Student: How does an antibody hold a site where greasy side chains sit among charged groups and exposed backbone? The target is YchJ, a UPF0225 protein from Flavobacteriales, or possibly one domain of it.

Target sequence: MAHKNIHTVITPEQLMRSRYSAFVLADVDYLQLSQHSSQRLSKKEAKELKLWTKSVTWIRLEVLQTTQGLEDLETGRVEFKAHYLENSRLQVIHENSKFCKENGHWVYLEAI

Starting Fv: VH: DVQLQESGPSLVKPSQTLSLTCSVTGDSKDVPLLSWIRKFPGNRLEYMGYVSQRDNKYYNPSLKSRISITRDTSKNQYYLDLNSVTTEDTATYYCANSFFDYWGQGTLVTVSA VL: DIVLTQSPATLSVTPGNSVSLSCRASQSVNKYLHWYQQKSHESPRLLIKFANERDSGIPSRFSGSGSGTDFTLSINSVETEDFGMYFCQQLNILPTTFGGGTKLEIK

Backbone model:
């Protein structure tokens, strides 16, 4: 239920998993809420993201490595692979993503 | 962990519809796709298709006019219907999760007059 | 559909010896190839995913290599429990397809 209440998310990995669930469900409002304010999408970009995530079939999230507190206690990194089908072809997003706290909860900051 | 189990009749007559159920237990939220696969006598495996959590469906073109894959999320069950079967549809039928790391036990269905 | 050709069809081996099983694809499947073991009256067991990654709990004597069209499953020091059928499967393009299998049997 983490994608319904971001304040229940207490680790970078939990945030990444909640964002993956939001992609699967095309919950762009949660994706905006869980993204650092400096990276918020415009209305047009959010619409395009929703269309794209609805157009693919999500298969599996594989978390490879997590670190927390590498730079300080309020940052973390999650390396993952997200597998999906697009046009009957298997695709993968392989990312090492940085997370930080903003306004008392974890948010996605950027890919490294 | 996920457990998958196929159930249904072991004998079906030609021209009838073969109907099977896949029951998912354990952490079923980790099955974003449920696939059906069959193994013919002589060890040839054929992918049949899938249904996703969002009811996206894929059917192997070799079966497209005869196959239907559906689900009931309240029961955590998935269904295979194969219409107008012939003796060439005799096979062991499996369900499997997204990346095929979990398979059901398999159920042999014989199509015979 | 992508055709996977496995060779040899049957491989007889004395326990303790090492073997290699071949899977060749009719067109590139990149690294999207899985290997399975299937014993009589059992479901397939995933051994190697994405050409070279052992699945959890698979003994280290199993290894996979290759990419594109040519793939190999290696079993170092075959044990009696390893006898059975081995299949490759490509997952690059739907429909996903399987090879015809290699039977590994005791010599």
């Amino acid at each position: 239920m983490a994608h319904k209440n971001i304040h229940t998310v207490i680790t970078p990995e939990q945030l990444m998993r909640s964002r993956y669930s939001a992609f699967v469900l095309a919950d762009v409002d949660y994706l905006q809420l869980s993204q650092h304010s400096s990276q918020r999408l415009s209305k047009k970009e959010a619409k395009e993201l929703k269309l794209w995530t609805k157009s693919v079939t999500w298969i599996r999230l594989e978390v490879l490595q997590t670190t927390q507190g590498l730079e300080d206690l309020e940052t973390g990194r999650v390396e993952f692979k997200a597998h999906y089908l697009e046009n009957s072809r298997l695709q993968v997003i392989h990312e090492n993503s940085k997370f930080c706290k903003e306004n008392g909860h974890w948010v996605y900051l950027e890919a490294i | 962990d996920v457990q998958l189990q196929e159930s249904g009749p072991s004998l079906v007559k030609p021209s009838q519809t073969l109907s099977l159920t896949c029951s998912v237990t354990g952490d079923s939220k980790d099955v974003p796709l449920l696939s059906w696969i069959r193994k013919f006598p002589g060890n040839r495996l054929e992918y049949m298709g899938y249904v996703s959590q969002r009811d996206n469906k894929y059917y192997n073109p070799s079966l497209k006019s005869r196959i239907s894959i559906t689900r009931d999320t309240s029961k955590n069950q998935y269904y295979l219907d194969l219409n107008s079967v012939t003796t060439e549809d005799t096979a062991t039928y499996y369900c499997a999760n997204s990346f095929f790391d979990y398979w059901g036990q398999g159920t042999l269905v014989t199509v015979s007059a | 559909d992508i055709v996977l050709t496995q060779s040899p069809a049957t491989l007889s081996v004395t326990p303790g010896n090492s073997v290699s099983l071949s899977c060749r694809a009719s067109q590139s499947v990149n690294k999207y190839l899985h290997w399975y073991q299937q014993k009589s009256h059992e479901s397939p067991r995933l051994l190697i995913k994405f050409a070279n990654e052992r699945d959890s709990g698979i003994p280290s004597r199993f290894s996979g290599s290759g990419s594109g069209t040519d793939f190999t499953l290696s079993i170092n020091s075959v044990e009696t429990e390893d006898f059975g059928m081995y299949f490759c499967q490509q997952l690059n393009i739907l429909p996903t397809t399987f090879g015809g299998g290699t039977k590994l049997e005791i010599k």

Tutor: It has to cover the nonpolar patches while giving any buried polar group a partner. At the start, VH lies against target T57, I59 and R60, VL meets target S88, R89 and L90, and both reach target H83 and L85. Numbering is sequential along each chain. All structures and binding effects here are computed, not measured, and may be mistaken.

Student: Taking the best design so far as the template, is there any benefit from VH F99N?

Tutor: None, it is predicted to be a large liability. F99 in CDR-H3 rests against target I59, R60, H83 and L90, whereas the variant has no reliable pose. A small polar amide probably cannot cover the surface that the ring does.

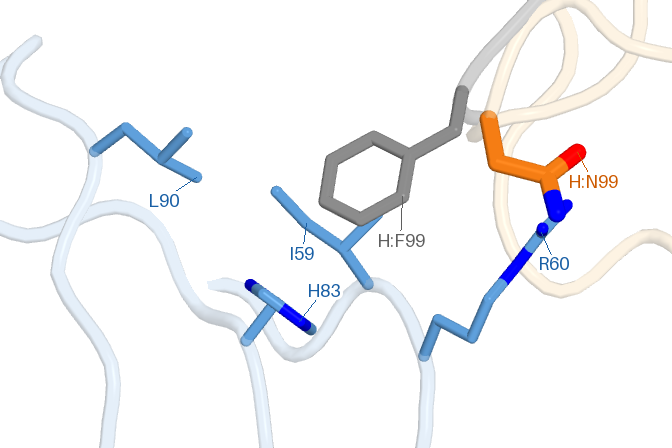
VH F99N is overlaid on the earlier pose beside target I59, R60, H83 and L90, with the old side chain gray, the new one orange and target residues blue. Each close-up shows one of several predicted models, with close polar atoms joined by dashes; the description keeps to bonds found in a majority of the models.

Student: Does predicted binding go down after VL F50Q?

Tutor: Yes, a long way. This CDR-L2 phenylalanine lies against target H83, and with glutamine the complex cannot be placed with confidence. Losing a flat, nonpolar face is a plausible cause.

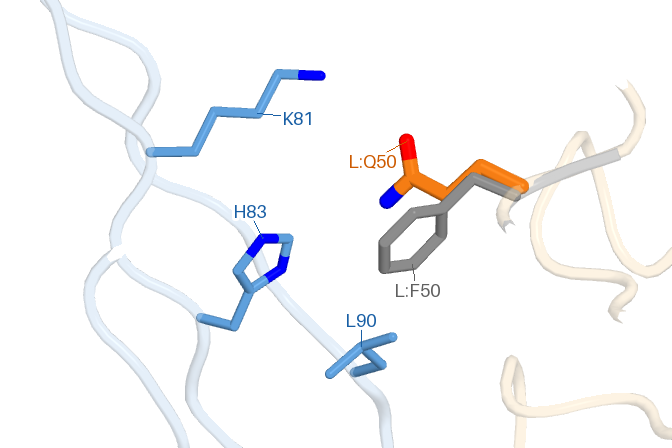
VL F50Q is overlaid on the earlier pose near target K81, H83 and L90.

Student: Does VL L91P favour or disfavour binding?

Tutor: It strongly disfavours binding in the prediction. L91 only grazes target L90, yet the variant has no dependable pose. Proline may distort CDR-L3, whose nearby N92 and L94 make backbone hydrogen bonds to the target.

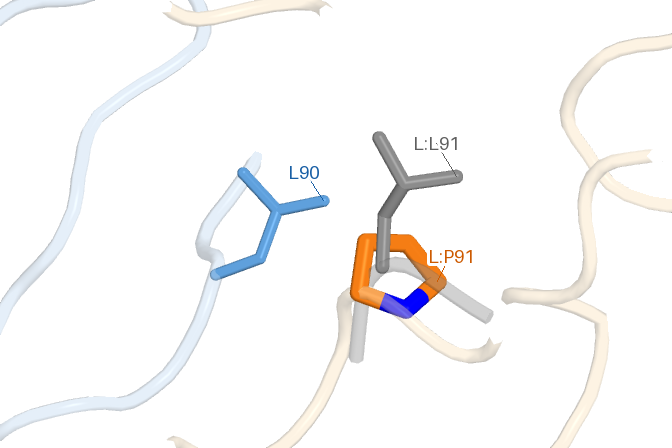
VL L91P is shown with target L90.

Student: True or false: VH D101Y changes predicted binding very little.

Tutor: False, it deteriorates. D101 in CDR-H3 forms a salt bridge with target R60. Tyrosine has no charge to offer the arginine, which may be why no convincing pose emerges.

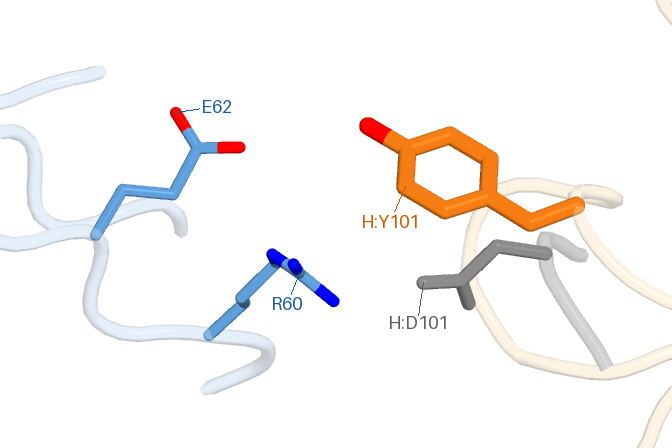
VH D101Y is shown with target R60 and E62.

Student: Does VH S98N leave the target held more firmly?

Tutor: No, far less firmly, according to the model. S98 in CDR-H3 just brushes target I59, and asparagine leaves the pose uncertain. So slight a contact explains little, though the larger side chain may crowd the loop.

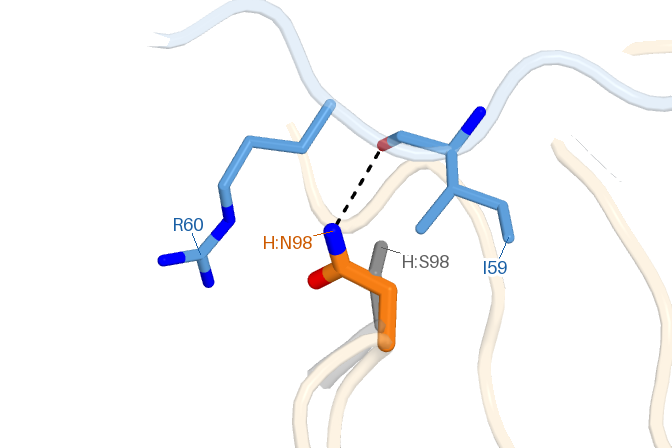
VH S98N is shown with target I59 and R60.

Student: Is there any benefit from VL N92H?

Tutor: No predicted benefit, and no harm. Both residues pair their CDR-L3 backbone with that of target L90, a hydrogen bond that needs no particular side chain. The template keeps N92.

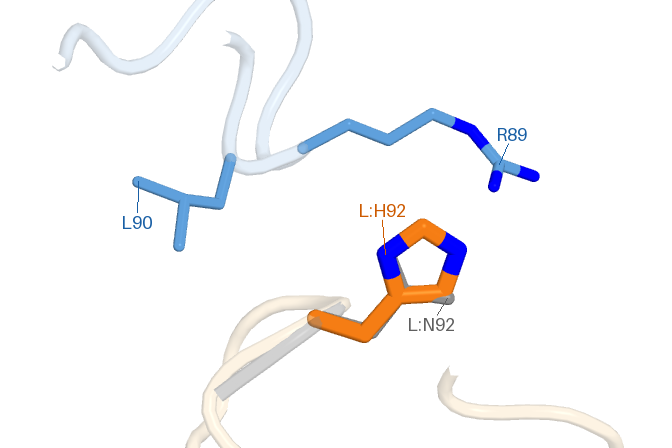
VL N92H is shown with target R89 and L90.

Student: Does binding drop after VH R54Q?

Tutor: No, it is predicted to rise greatly, and this variant becomes the template. In CDR-H2, arginine lies against target K54, another positive residue. Glutamine instead touches target V24 and hydrogen-bonds to the backbone of target V56 and W58, while VH N56 gains a bond to the V56 backbone. A neutral amide can both donate and accept, which seems to suit this exposed main chain.

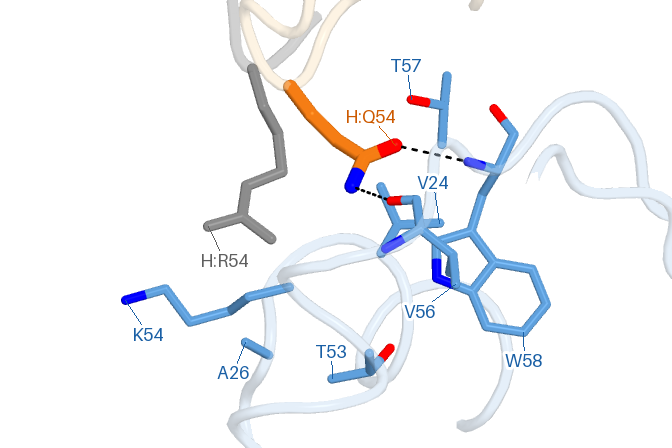
VH R54Q is shown with target V24, K54, V56 and W58.

Student: Which way does VH S98G push binding?

Tutor: It disfavours it, as modelled. Serine now skims target I59 and R60. Glycine skims only I59, and VH F99 loses target L90. Since asparagine also fares poorly, serine may be small enough to fit while keeping the loop steadier than glycine does.

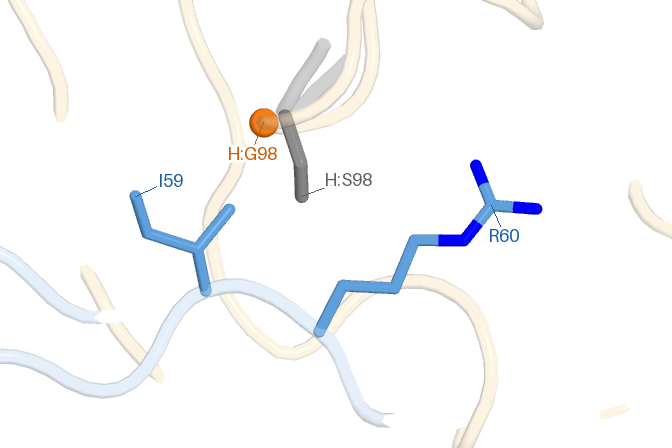
VH S98G is shown with target I59 and R60.

Student: True or false: VH F99P makes little difference.

Tutor: False, predicted binding deteriorates sharply. Proline keeps target R60 but gives up I59, H83 and L90. VL Y32 picks up target V92, which apparently cannot make up for the ring's reach.

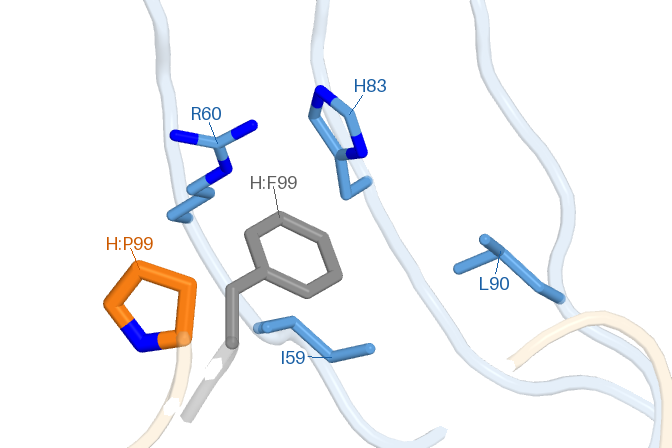
VH F99P is shown with target I59, R60, H83 and L90.

Student: Is the target bound more firmly with VL Y32F?

Tutor: No, about as firmly, the model suggests. Either ring at this CDR-L1 position sits against target L90, so the hydroxyl looks dispensable. Y32 stays.

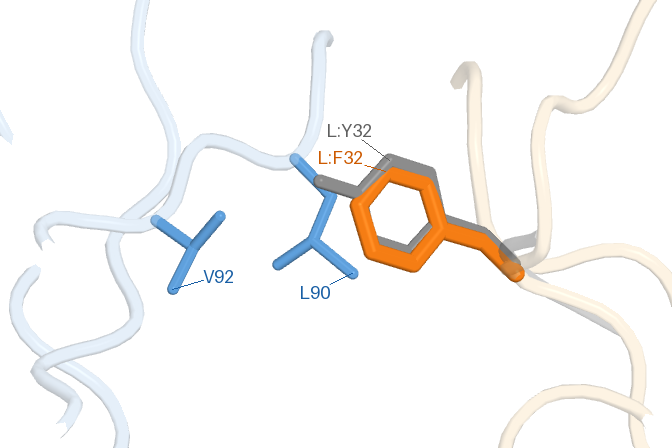
VL Y32F is shown with target L90 and V92.

Student: Is anything gained from VH Y50Q?

Tutor: Nothing, it is a predicted liability. In the template, this CDR-H2 tyrosine hydrogen-bonds to target T57 and lies against both T57 and L85. Glutamine retains only a faint touch on L85, so polarity alone seems a poor substitute for a ring that carries a hydroxyl.

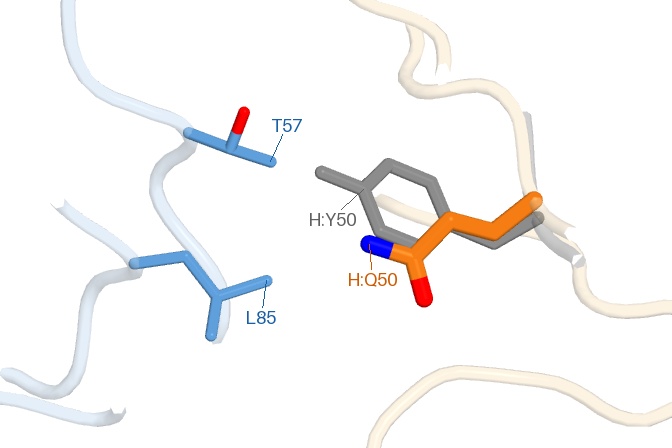
VH Y50Q is shown with target T57 and L85.

Student: Does binding fall after VH Y50S?

Tutor: Yes, it is expected to fall. Serine makes no lasting contact with the target. VH Y58 steps in at target T57 and L85, but VH Q54 and N56 lose their bonds to the target backbone. The short side chain may let the whole loop shift.

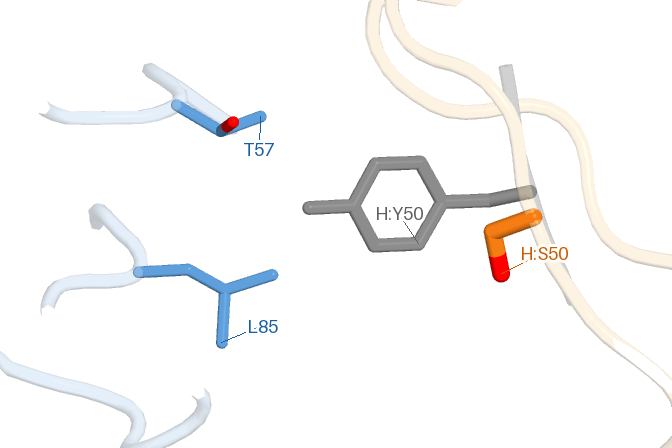
VH Y50S is shown with target T57 and L85.

Student: Does VH F99V help or hinder binding?

Tutor: It hinders predicted binding. Like proline, valine keeps only target R60, while VL Y32 gains target V92. VH N56 also loses its bond to target V56. Valine is hydrophobic, but probably too short to span the patch.

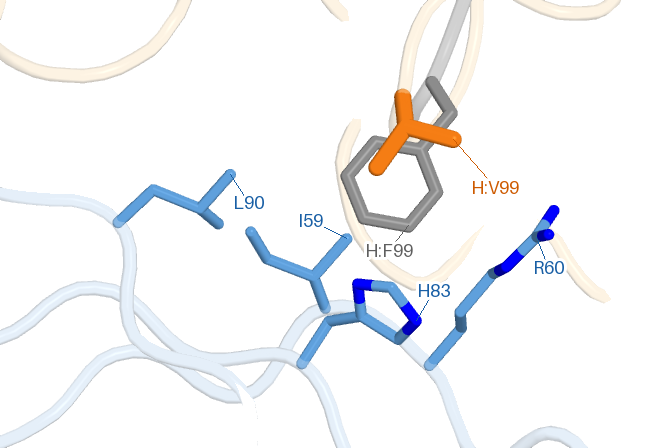
VH F99V is shown with target I59, R60, H83 and L90.

Student: True or false: VH Q54E leaves binding much as it is.

Tutor: False, the computed binding is far worse. Glutamate still touches target V24, but the bonds to the backbone of target V56 and W58 disappear, as does the one from VH N56. Although nearly glutamine's shape, a carboxylate cannot donate a hydrogen bond to a backbone carbonyl, which is a likely explanation.

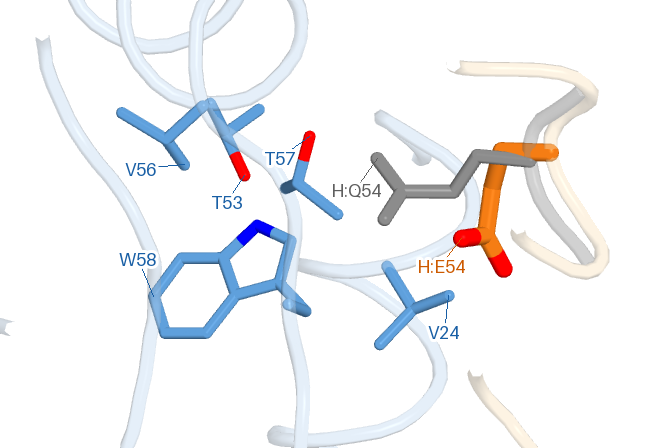
VH Q54E is shown with target V24, V56 and W58.

Student: Does VL F50L give a firmer hold?

Tutor: No, the predicted hold is much weaker. Leucine hardly reaches target H83, VH F99 loses target L90, and VL K49 comes near the like charge of target R60. New contacts from VH S98 to target I59 do not compensate. Taken with glutamine, this suggests that the ring's shape matters, perhaps in positioning its neighbours.

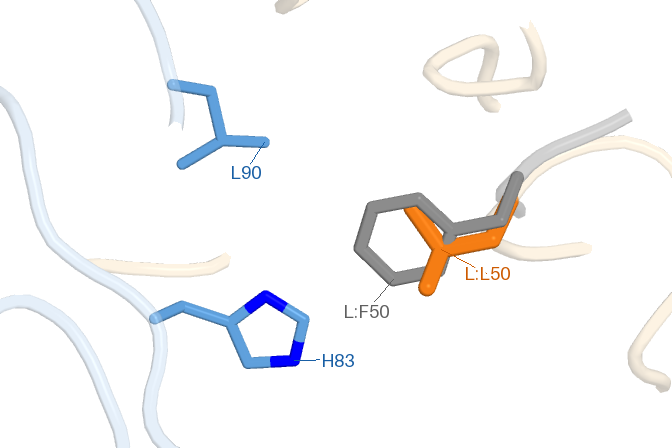
VL F50L is shown with target H83 and L90.

Student: Is there any benefit from VH Q54K?

Tutor: None, the model makes it a serious liability. Lysine bonds to the backbone of target V24 in place of V56 and W58. VH L33 gains target T57, but VH Y50 and N56 lose hydrogen bonds, and VL E53 approaches the like charge of target E62. With arginine, glutamate and lysine all behind glutamine, this spot appears to prefer a neutral amide to either charge.

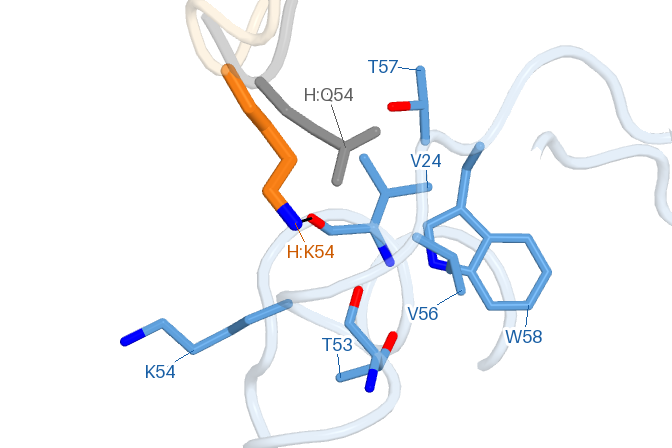
VH Q54K is shown with target V24, K54, V56 and W58.

Student: Does binding go down after VH D101E?

Tutor: No, it goes up in the prediction, and this variant becomes the template. Glutamate keeps the salt bridge to target R60, and its extra carbon may allow a better approach, though the contacts do not establish that. VL F50 actually loses target H83, so that contact alone is unlikely to explain the ring's value.

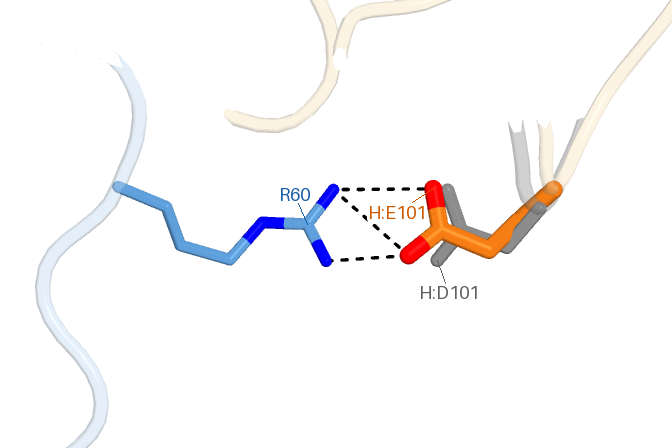
VH D101E is shown with target R60.

Student: Does VH F99L favour or disfavour binding?

Tutor: It disfavours predicted binding. Leucine holds target I59 and R60 but misses H83 and L90, and VH L33 slips off I59. Even a fairly large aliphatic side chain seems unable to bridge the strands as phenylalanine does.

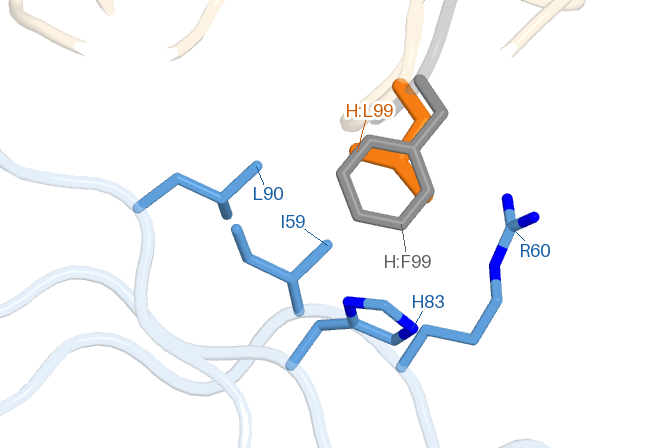
VH F99L is shown with target I59, R60, H83 and L90.

Student: Which design comes out best overall?

Tutor: The one carrying VH R54Q and VH D101E, predicted to bind far better than the start, with a confidently modelled interface.

Final Fv: VH: DVQLQESGPSLVKPSQTLSLTCSVTGDSKDVPLLSWIRKFPGNRLEYMGYVSQQDNKYYNPSLKSRISITRDTSKNQYYLDLNSVTTEDTATYYCANSFFEYWGQGTLVTVSA VL: DIVLTQSPATLSVTPGNSVSLSCRASQSVNKYLHWYQQKSHESPRLLIKFANERDSGIPSRFSGSGSGTDFTLSINSVETEDFGMYFCQQLNILPTTFGGGTKLEIK

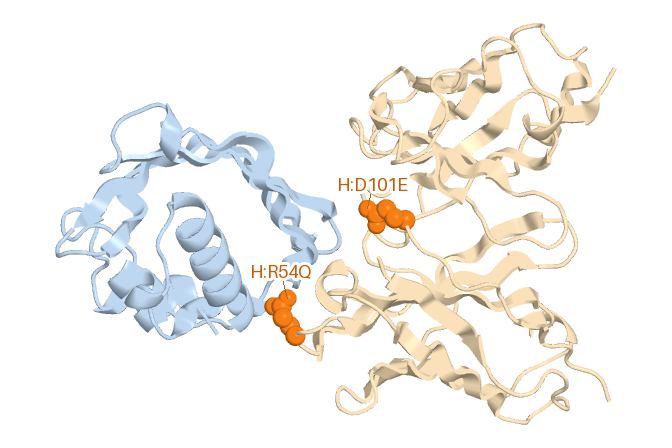
The final complex is shown with the target pale blue, the binder pale orange, and VH Q54 and E101 as orange spheres.

Student: So what does this target want from a binder?

Tutor: The predictions favour an aromatic ring at VH 99 spanning target I59, R60, H83 and L90, and tyrosine at VH 50 against target T57 and L85. They favour a neutral amide at VH 54 for the backbone of target V56 and W58, and an acid at VH 101 for target R60, with glutamate ahead of aspartate. VL 50 does best as phenylalanine and VH 98 as serine, though neither has a close contact in the final model.

VL 92 and 94 pair with the target backbone at L90 and S88. There is some freedom nearby, since VL 92 accepts histidine and VL 32 takes either tyrosine or phenylalanine against target L90. The predictions argue against shrinking the rings at VH 50, VH 99 or VL 50, placing a charge at VH 54, removing the one at VH 101, and putting proline at VL 91 or VH 99.